# Substitutions in a nanobody designed against UPF0235 protein DCP13_02070

The target, DCP13_02070 from Candidatus Azambacteria (possibly one domain of it): MIIIVNLHPGAKTEEIIHQGGHMLKIKVKAPAKRGLANKALMKLLARHFNIDAALIKIKQGRNRRNKILEIPDNHGAEFAG

The starting nanobody: QLQLVESGGGLVQPGGSLRLSCEASGFTVSTYNNGWYRQAPGKQRELVAFIFSDGDTYYADSVKGRFTISRDNAKNTVYLQMNSLRPEDTAIYYCAAFRGTGGKVYHYWGKGTPVTVSS

The two are predicted to dock like this:
């Protein structure tokens, strides 16, 4: 399934804020350089969805704050409400 | 009151084109992230096209190259231009708007506009 991520690197805290429509606003402490923020993002999402980080694919926006990711289809219920 | 209203759906032959419109009232659509979703009978609602508040776009692989999402800020309207339509594009199409600010989440959905592609 497709998820939409608005990533905020260099934050004071880690946060996942559901925005509806499978969209997440995500704060990570890691800086926006040398892939560090993306690595922190993958770890955070892997924990949040309880999946192997290798199953999370960046479809679009690897070097941008707005990202489109693909995860296994059996997690749609986590976005209900 | 805040709402989204879709229009432009209908019956069209394969290979044809339609333009869907989604007019927002009560809020400025360009300050939101906007999406078109579709739901065919017996299937889950799926993301078709998305436009971020900063103008970035995304398209589902099944529609890439055929569909184009856009905004007209003067008309407070989001469009979906659908070209080279196929029977598998048959669905109810929903417009949605999303915004998160200050820990609050705002989301609005339209009622849907049906699209039928058949010979």
């Amino acid at each position: 399934m497709i998820i939409i991520v608005n990533l905020h690197p260099g934050a004071k805290t880690e946060e996942i804020i559901h925005q509806g429509g499978h969209m997440l606003k995500i704060k990570v402490k890691a800086p926006a350089k040398r892939g560090l923020a993306n690595k922190a993002l993958m770890k955070l999402l892997a924990r949040h969805f309880n999946i192997d980080a290798a199953l999370i694919k960046i479809k679009q926006g690897r070097n941008r704050r707005n990202k489109i990711l693909e995860i296994p289809d059996n997690h749609g219920a986590e976005f209900a409400g | 009151q805040l709402q989204l209203v879709e229009s432009g759906g209908g019956l069209v032959q394969p290979g044809g084109s339609l333009r869907l419109s989604c007019e927002a009232s009560g809020f400025t659509v360009s300050t939101y992230n906007n999406g078109w979703y579709r739901q065919a009978p017996g299937k889950q609602r799926e993301l078709v096209a998305f436009i971020f508040s900063d103008g970035d776009t995304y398209y589902a692989d099944s529609v890439k190259g055929r569909f184009t999402i856009s905004r007209d800020n003067a008309k407070n309207t989001v469009y979906l231009q659908m070209n080279s339509l196929r029977p598998e594009d048959t669905a109810i199409y929903y417009c949605a708007a999303f915004r998160g600010t200050g820990g609050k989440v705002y989301h609005y959905w339209g009622k849907g506009t049906p699209v039928t592609v058949s010979s």

Numbering is sequential along each chain, not by an antibody scheme. Nothing here is measured: the structures are computed, and each effect on binding is a prediction drawn from the modelled interface.

The site lies mostly on target strands. It offers hydrophobic side chains (I2, I4, M23, I68), a strand running into a loop (Q19, G20, G21), and polar or basic groups (K59, Q60, N66 and the loop residue R64). In the starting binder, CDR2 residues F50, F52 and Y58 together cover the three isoleucines, D56 pairs with target R64, and CDR3 lies against target Q19 to G21. This design is the first baseline, and any variant that improves on the baseline replaces it.

1. F98L, in CDR3, is predicted to bind better. The phenylalanine rests on target G20 and G21, whereas leucine keeps G20 and trades G21 for M23. A branched aliphatic side chain may fit against methionine more comfortably than a flat ring does. L98 enters the baseline.

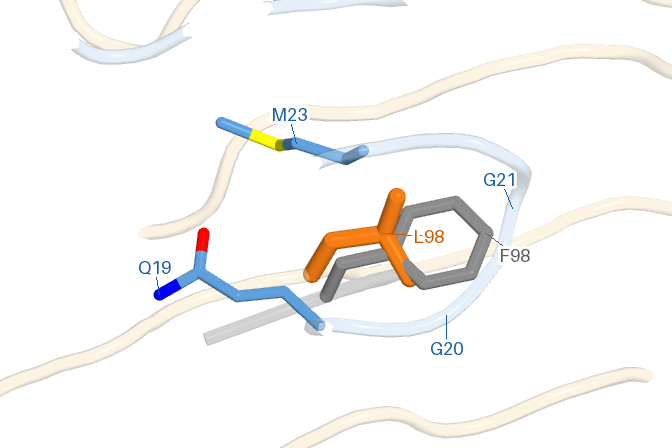
F98L beside target Q19, G20, G21 and M23, with the old side chain gray, the new one orange and target residues blue. These views use one predicted model apiece and draw its polar contacts as dashes; the text goes by what most predictions agree on, which may be fewer bonds.

2. With F52L, in CDR2, predicted affinity is far lower. F52 spans target I4, N66 and I68, and the leucine variant cannot be placed on the target with confidence. Hydrophobicity alone seems insufficient here, and the breadth of the ring probably matters.

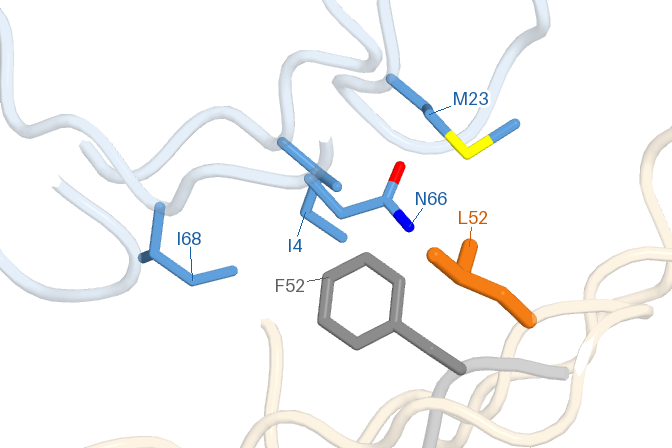
F52L with target I4, M23, N66 and I68.

3. F50Y + Y58L, both in CDR2, is far inferior by the score. In the baseline, F50 lies on target I4, and Y58 on target I2, Q60 and I68. The variant has no reliable modelled pose. Either a hydroxyl beside a nonpolar surface or the loss of a broad ring could be responsible.

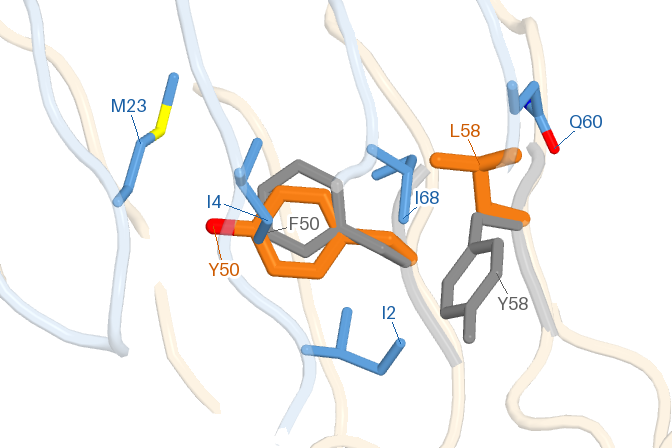
F50Y + Y58L laid onto the baseline pose, with target I2, I4, M23, Q60 and I68.

4. G103D, in CDR3, leaves predicted affinity about the same. Neither glycine nor aspartate makes a lasting contact with the target, so the added charge apparently has little to act on. The baseline keeps G103.

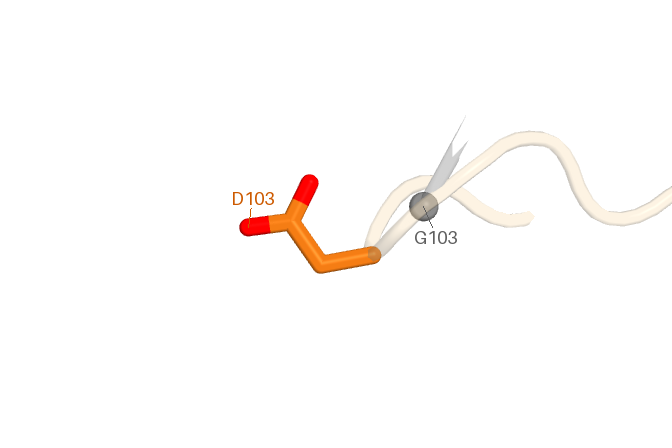
G103D, with no target residue near enough to be drawn.

5. Y58W + L98Y is predicted to bind far worse. Both substitutions enlarge side chains already pressed against the target, Y58 at I2, Q60 and I68, and L98 at G20 and M23. Crowding is plausible, but the variant's placement is too uncertain to show it, and neither change can be singled out from this pair alone.

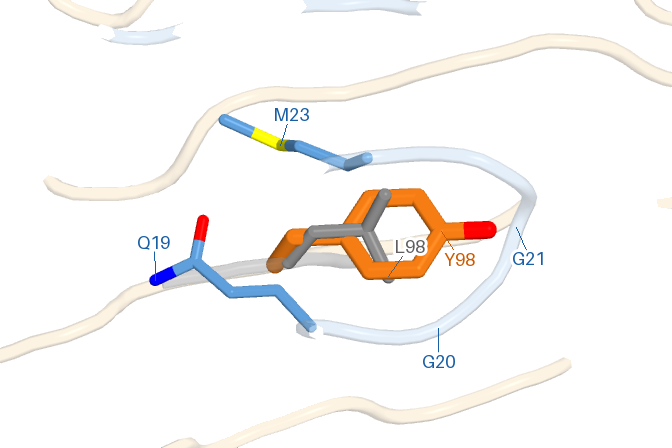
The L98Y substitution of this pair, with target Q19, G20, G21 and M23.

6. L98Y alone gives far lower predicted affinity. Tyrosine retains the contact with target M23 but loses G20, suggesting that the ring sits poorly where leucine reaches both. Because this variant still has a defined pose, Y58W probably contributes to the uncertain placement of variant 5.

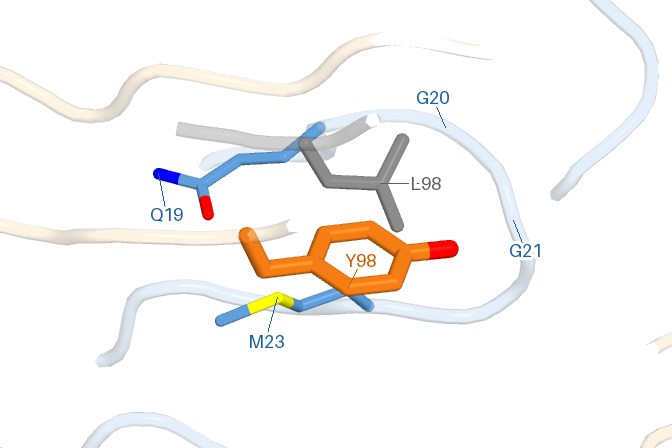
L98Y with target Q19, G20, G21 and M23.

7. V105G, in CDR3, is superior by the score. Valine leans on target Q19, while glycine only grazes I17, H18 and Q19. The gains appear elsewhere: binder F50 and F52 now reach target M23, and binder H107 meets target G20. Removing a branched side chain may let the loop relax and the neighboring surfaces settle closer. G105 is carried forward.

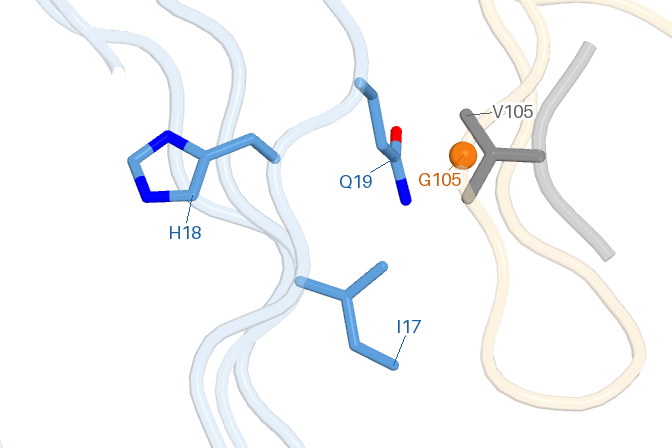
V105G with target I17, H18 and Q19.

8. For N33M + L98W, in CDR1 and CDR3, predicted affinity is far lower. Binder position 33 stays on target M23, and tryptophan adds hydrogen bonds to the backbone of target Q19 and G20. The pose shifts, however: binder F52 leaves target I4 and M23, and binder D54 exchanges its hydrogen bond to target N66 for a salt bridge with R64. New polar contacts apparently do not repay the disturbed packing, although the cost cannot be assigned to either substitution.

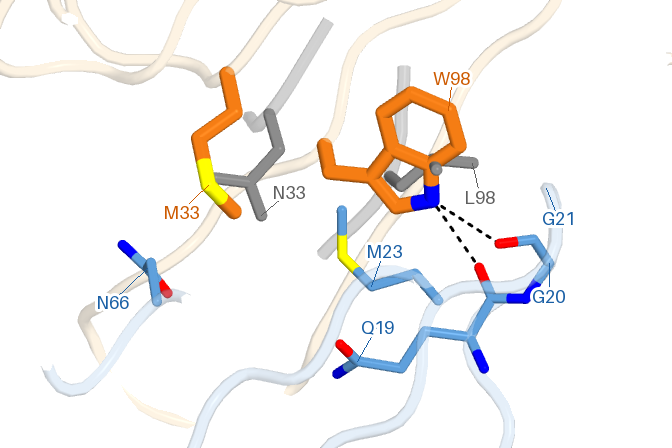
N33M + L98W with target Q19, G20, G21, M23 and N66.

9. D56A + G103I is far inferior by the score. Alanine gives up the salt bridge with target R64, and isoleucine merely brushes target I17. Binder F50 and F52 also lose target M23, and binder D54 loses target N66. The missing charge is a likely cause, but a penalty from the bulkier residue at 103 is not excluded.

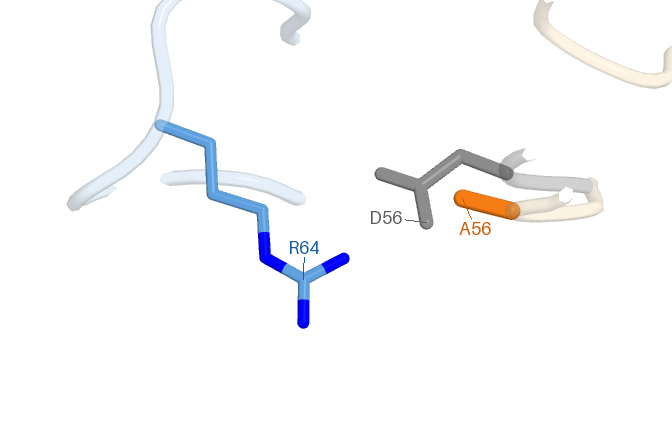
D56A with target R64.

10. Y58K is predicted to bind far worse. Tyrosine covers target I2, Q60 and I68, whereas lysine yields no dependable pose. A narrow, positively charged chain is presumably a poor match for two isoleucines, especially with target K59 and R64 nearby.

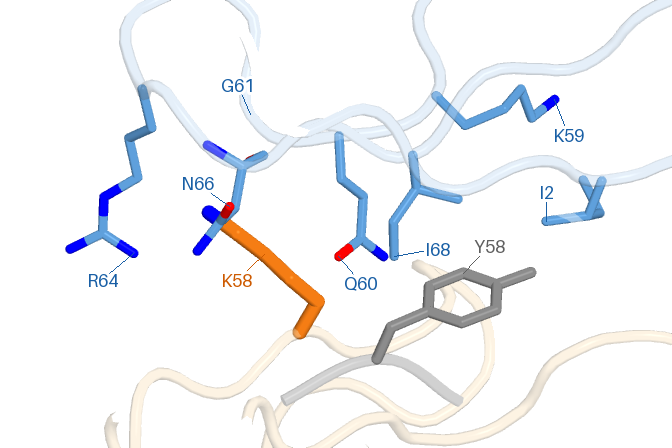
Y58K amid target residues including I2, K59, Q60, R64 and I68.

11. F52Y lowers predicted affinity. Phenylalanine contacts target I4, M23, N66 and I68. Tyrosine, in a shifted pose, lies against Q60, R64 and N66 and hydrogen bonds to the N66 backbone. Binder Y37 meanwhile loses its hold on target G21. The hydroxyl seems to favor polar surroundings, drawing the ring off the hydrophobic patch.

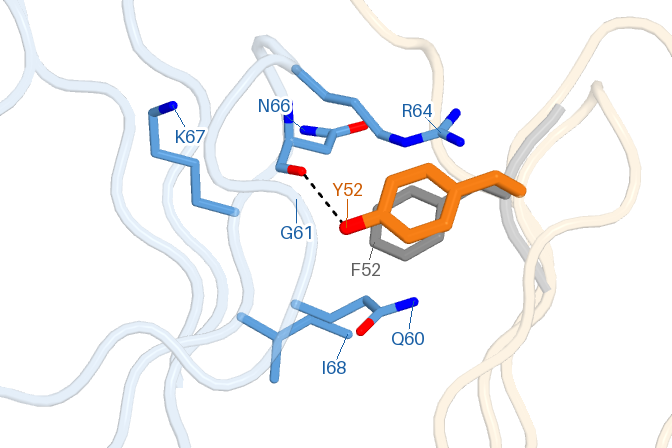
F52Y, with the old binder laid onto the new pose, near target Q60, R64, N66 and I68.

12. D54N + D56E, in CDR2, is predicted to bind better. Binder position 54 gives up its hydrogen bond to target N66, but glutamate at 56 makes one while keeping the salt bridge with target R64. The extra methylene plausibly lets one carboxylate serve both partners, though this variant does not separate the two substitutions. Both join the baseline.

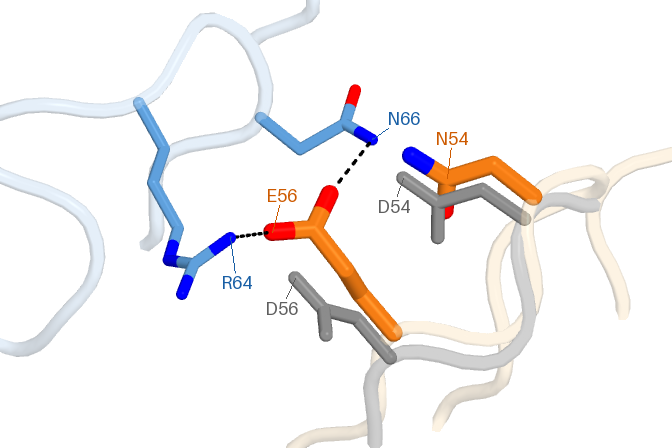
D54N + D56E with target R64 and N66.

13. With E56Y + Y106T, predicted affinity is far lower. Tyrosine at 56 touches and hydrogen bonds to target R64, but the salt bridge and the bond to target N66 disappear. In CDR3, position 106 loses only a glancing contact with target Q19. Binder F50 and F52 again part from target M23. As in variant 9, the missing acid is suspect but not isolated.

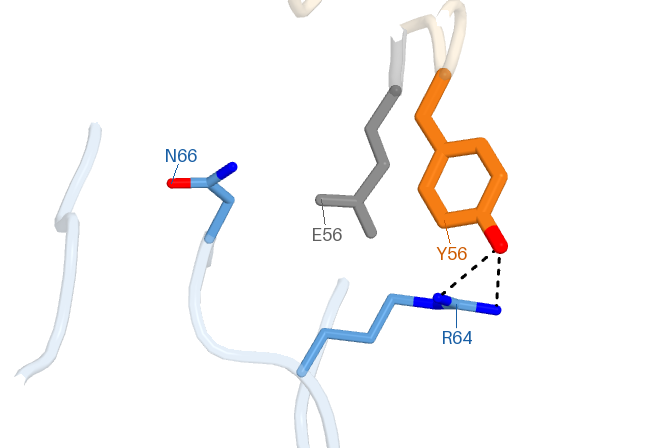
E56Y with target R64 and N66.

14. Y58I is far inferior by the score. Of the tyrosine's target partners, I2, Q60 and I68, isoleucine keeps only I68. Binder F52 also loses target I68, and the backbone hydrogen bond to target Q60 passes from binder T57 to Y59. A short branched chain appears unable to span this surface.

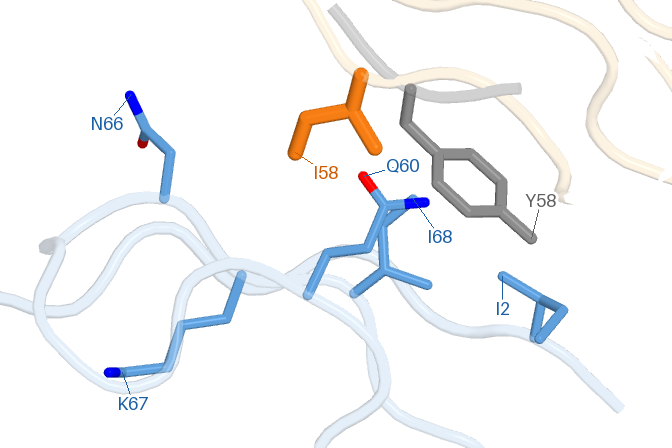
Y58I with target I2, Q60, N66, K67 and I68.

15. N33D is predicted to bind worse. Asparagine sits against target M23, while aspartate, in a shifted pose, forms a salt bridge with target R64 and a hydrogen bond to N66. Binder Y37 loses target G21, and binder F50 loses target M23. The new charge may pull the binder toward the arginine at the expense of its existing fit.

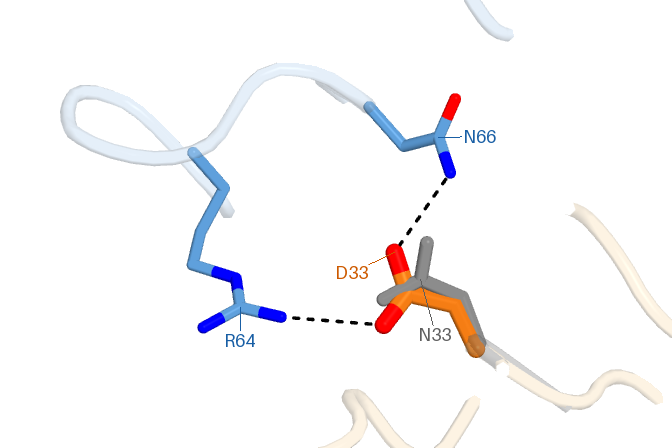
N33D, with the old binder laid onto the new pose, near target R64 and N66.

16. E56D gives lower predicted affinity. Aspartate preserves the salt bridge with target R64 but loses the hydrogen bond to target N66. Since binder N54 is unchanged, the comparison isolates an advantage for glutamate in this background, most likely its longer reach. E56 stays.

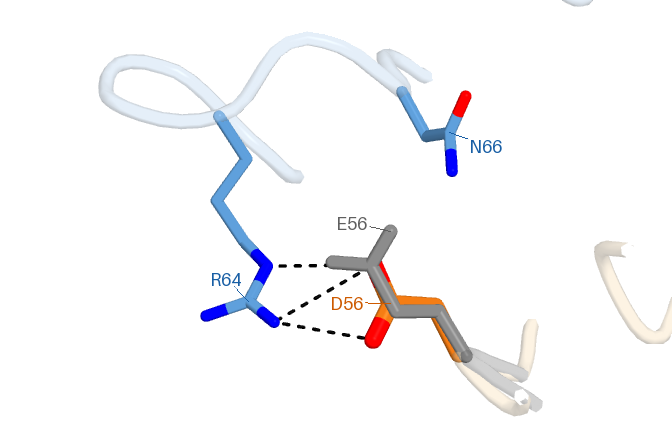
E56D with target R64 and N66.

The best design overall is variant 12, which carries D54N + D56E + F98L + V105G. Its interface is modelled with confidence, and it is predicted to bind far better than the start.

Final sequence: QLQLVESGGGLVQPGGSLRLSCEASGFTVSTYNNGWYRQAPGKQRELVAFIFSNGETYYADSVKGRFTISRDNAKNTVYLQMNSLRPEDTAIYYCAALRGTGGKGYHYWGKGTPVTVSS

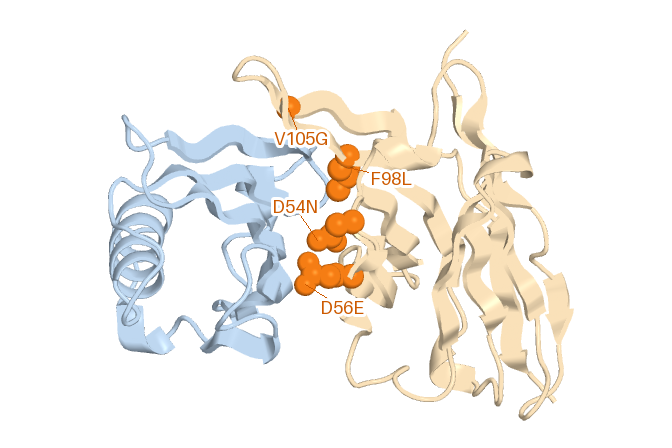
The final complex, with the target pale blue, the binder pale orange and side chains that differ from the start as orange spheres.

The predictions favor a binder with an aromatic CDR2 face: F50, F52 and Y58 spread over target I2, I4, M23 and I68. Phenylalanine is preferred at 52 and tyrosine at 58 over every replacement tried, while F50 is never tested alone. Beside this patch, binder position 56 does best as a glutamate, long enough to engage both target R64 and N66. In CDR3, the predictions favor modest size, with leucine at 98 against target Q19, G20 and M23, and glycine at 105.

Several unvaried binder residues complete the modelled interface. Y37 and W109 meet target G21, L47 rests on target I4, T57 hydrogen bonds through its backbone to target Q60, D61 pairs with target K59, and H107 lies on target Q19 and G20.

On the binder, the predictions argue against aromatic rings at 98, an aliphatic residue at 52 or 58, a hydroxyl at 52, a positive charge at 58, an acid at 33 and, less certainly, a neutral residue at 56. Added polar contacts appear worthwhile only when the aromatic face stays seated on the target's hydrophobic patch.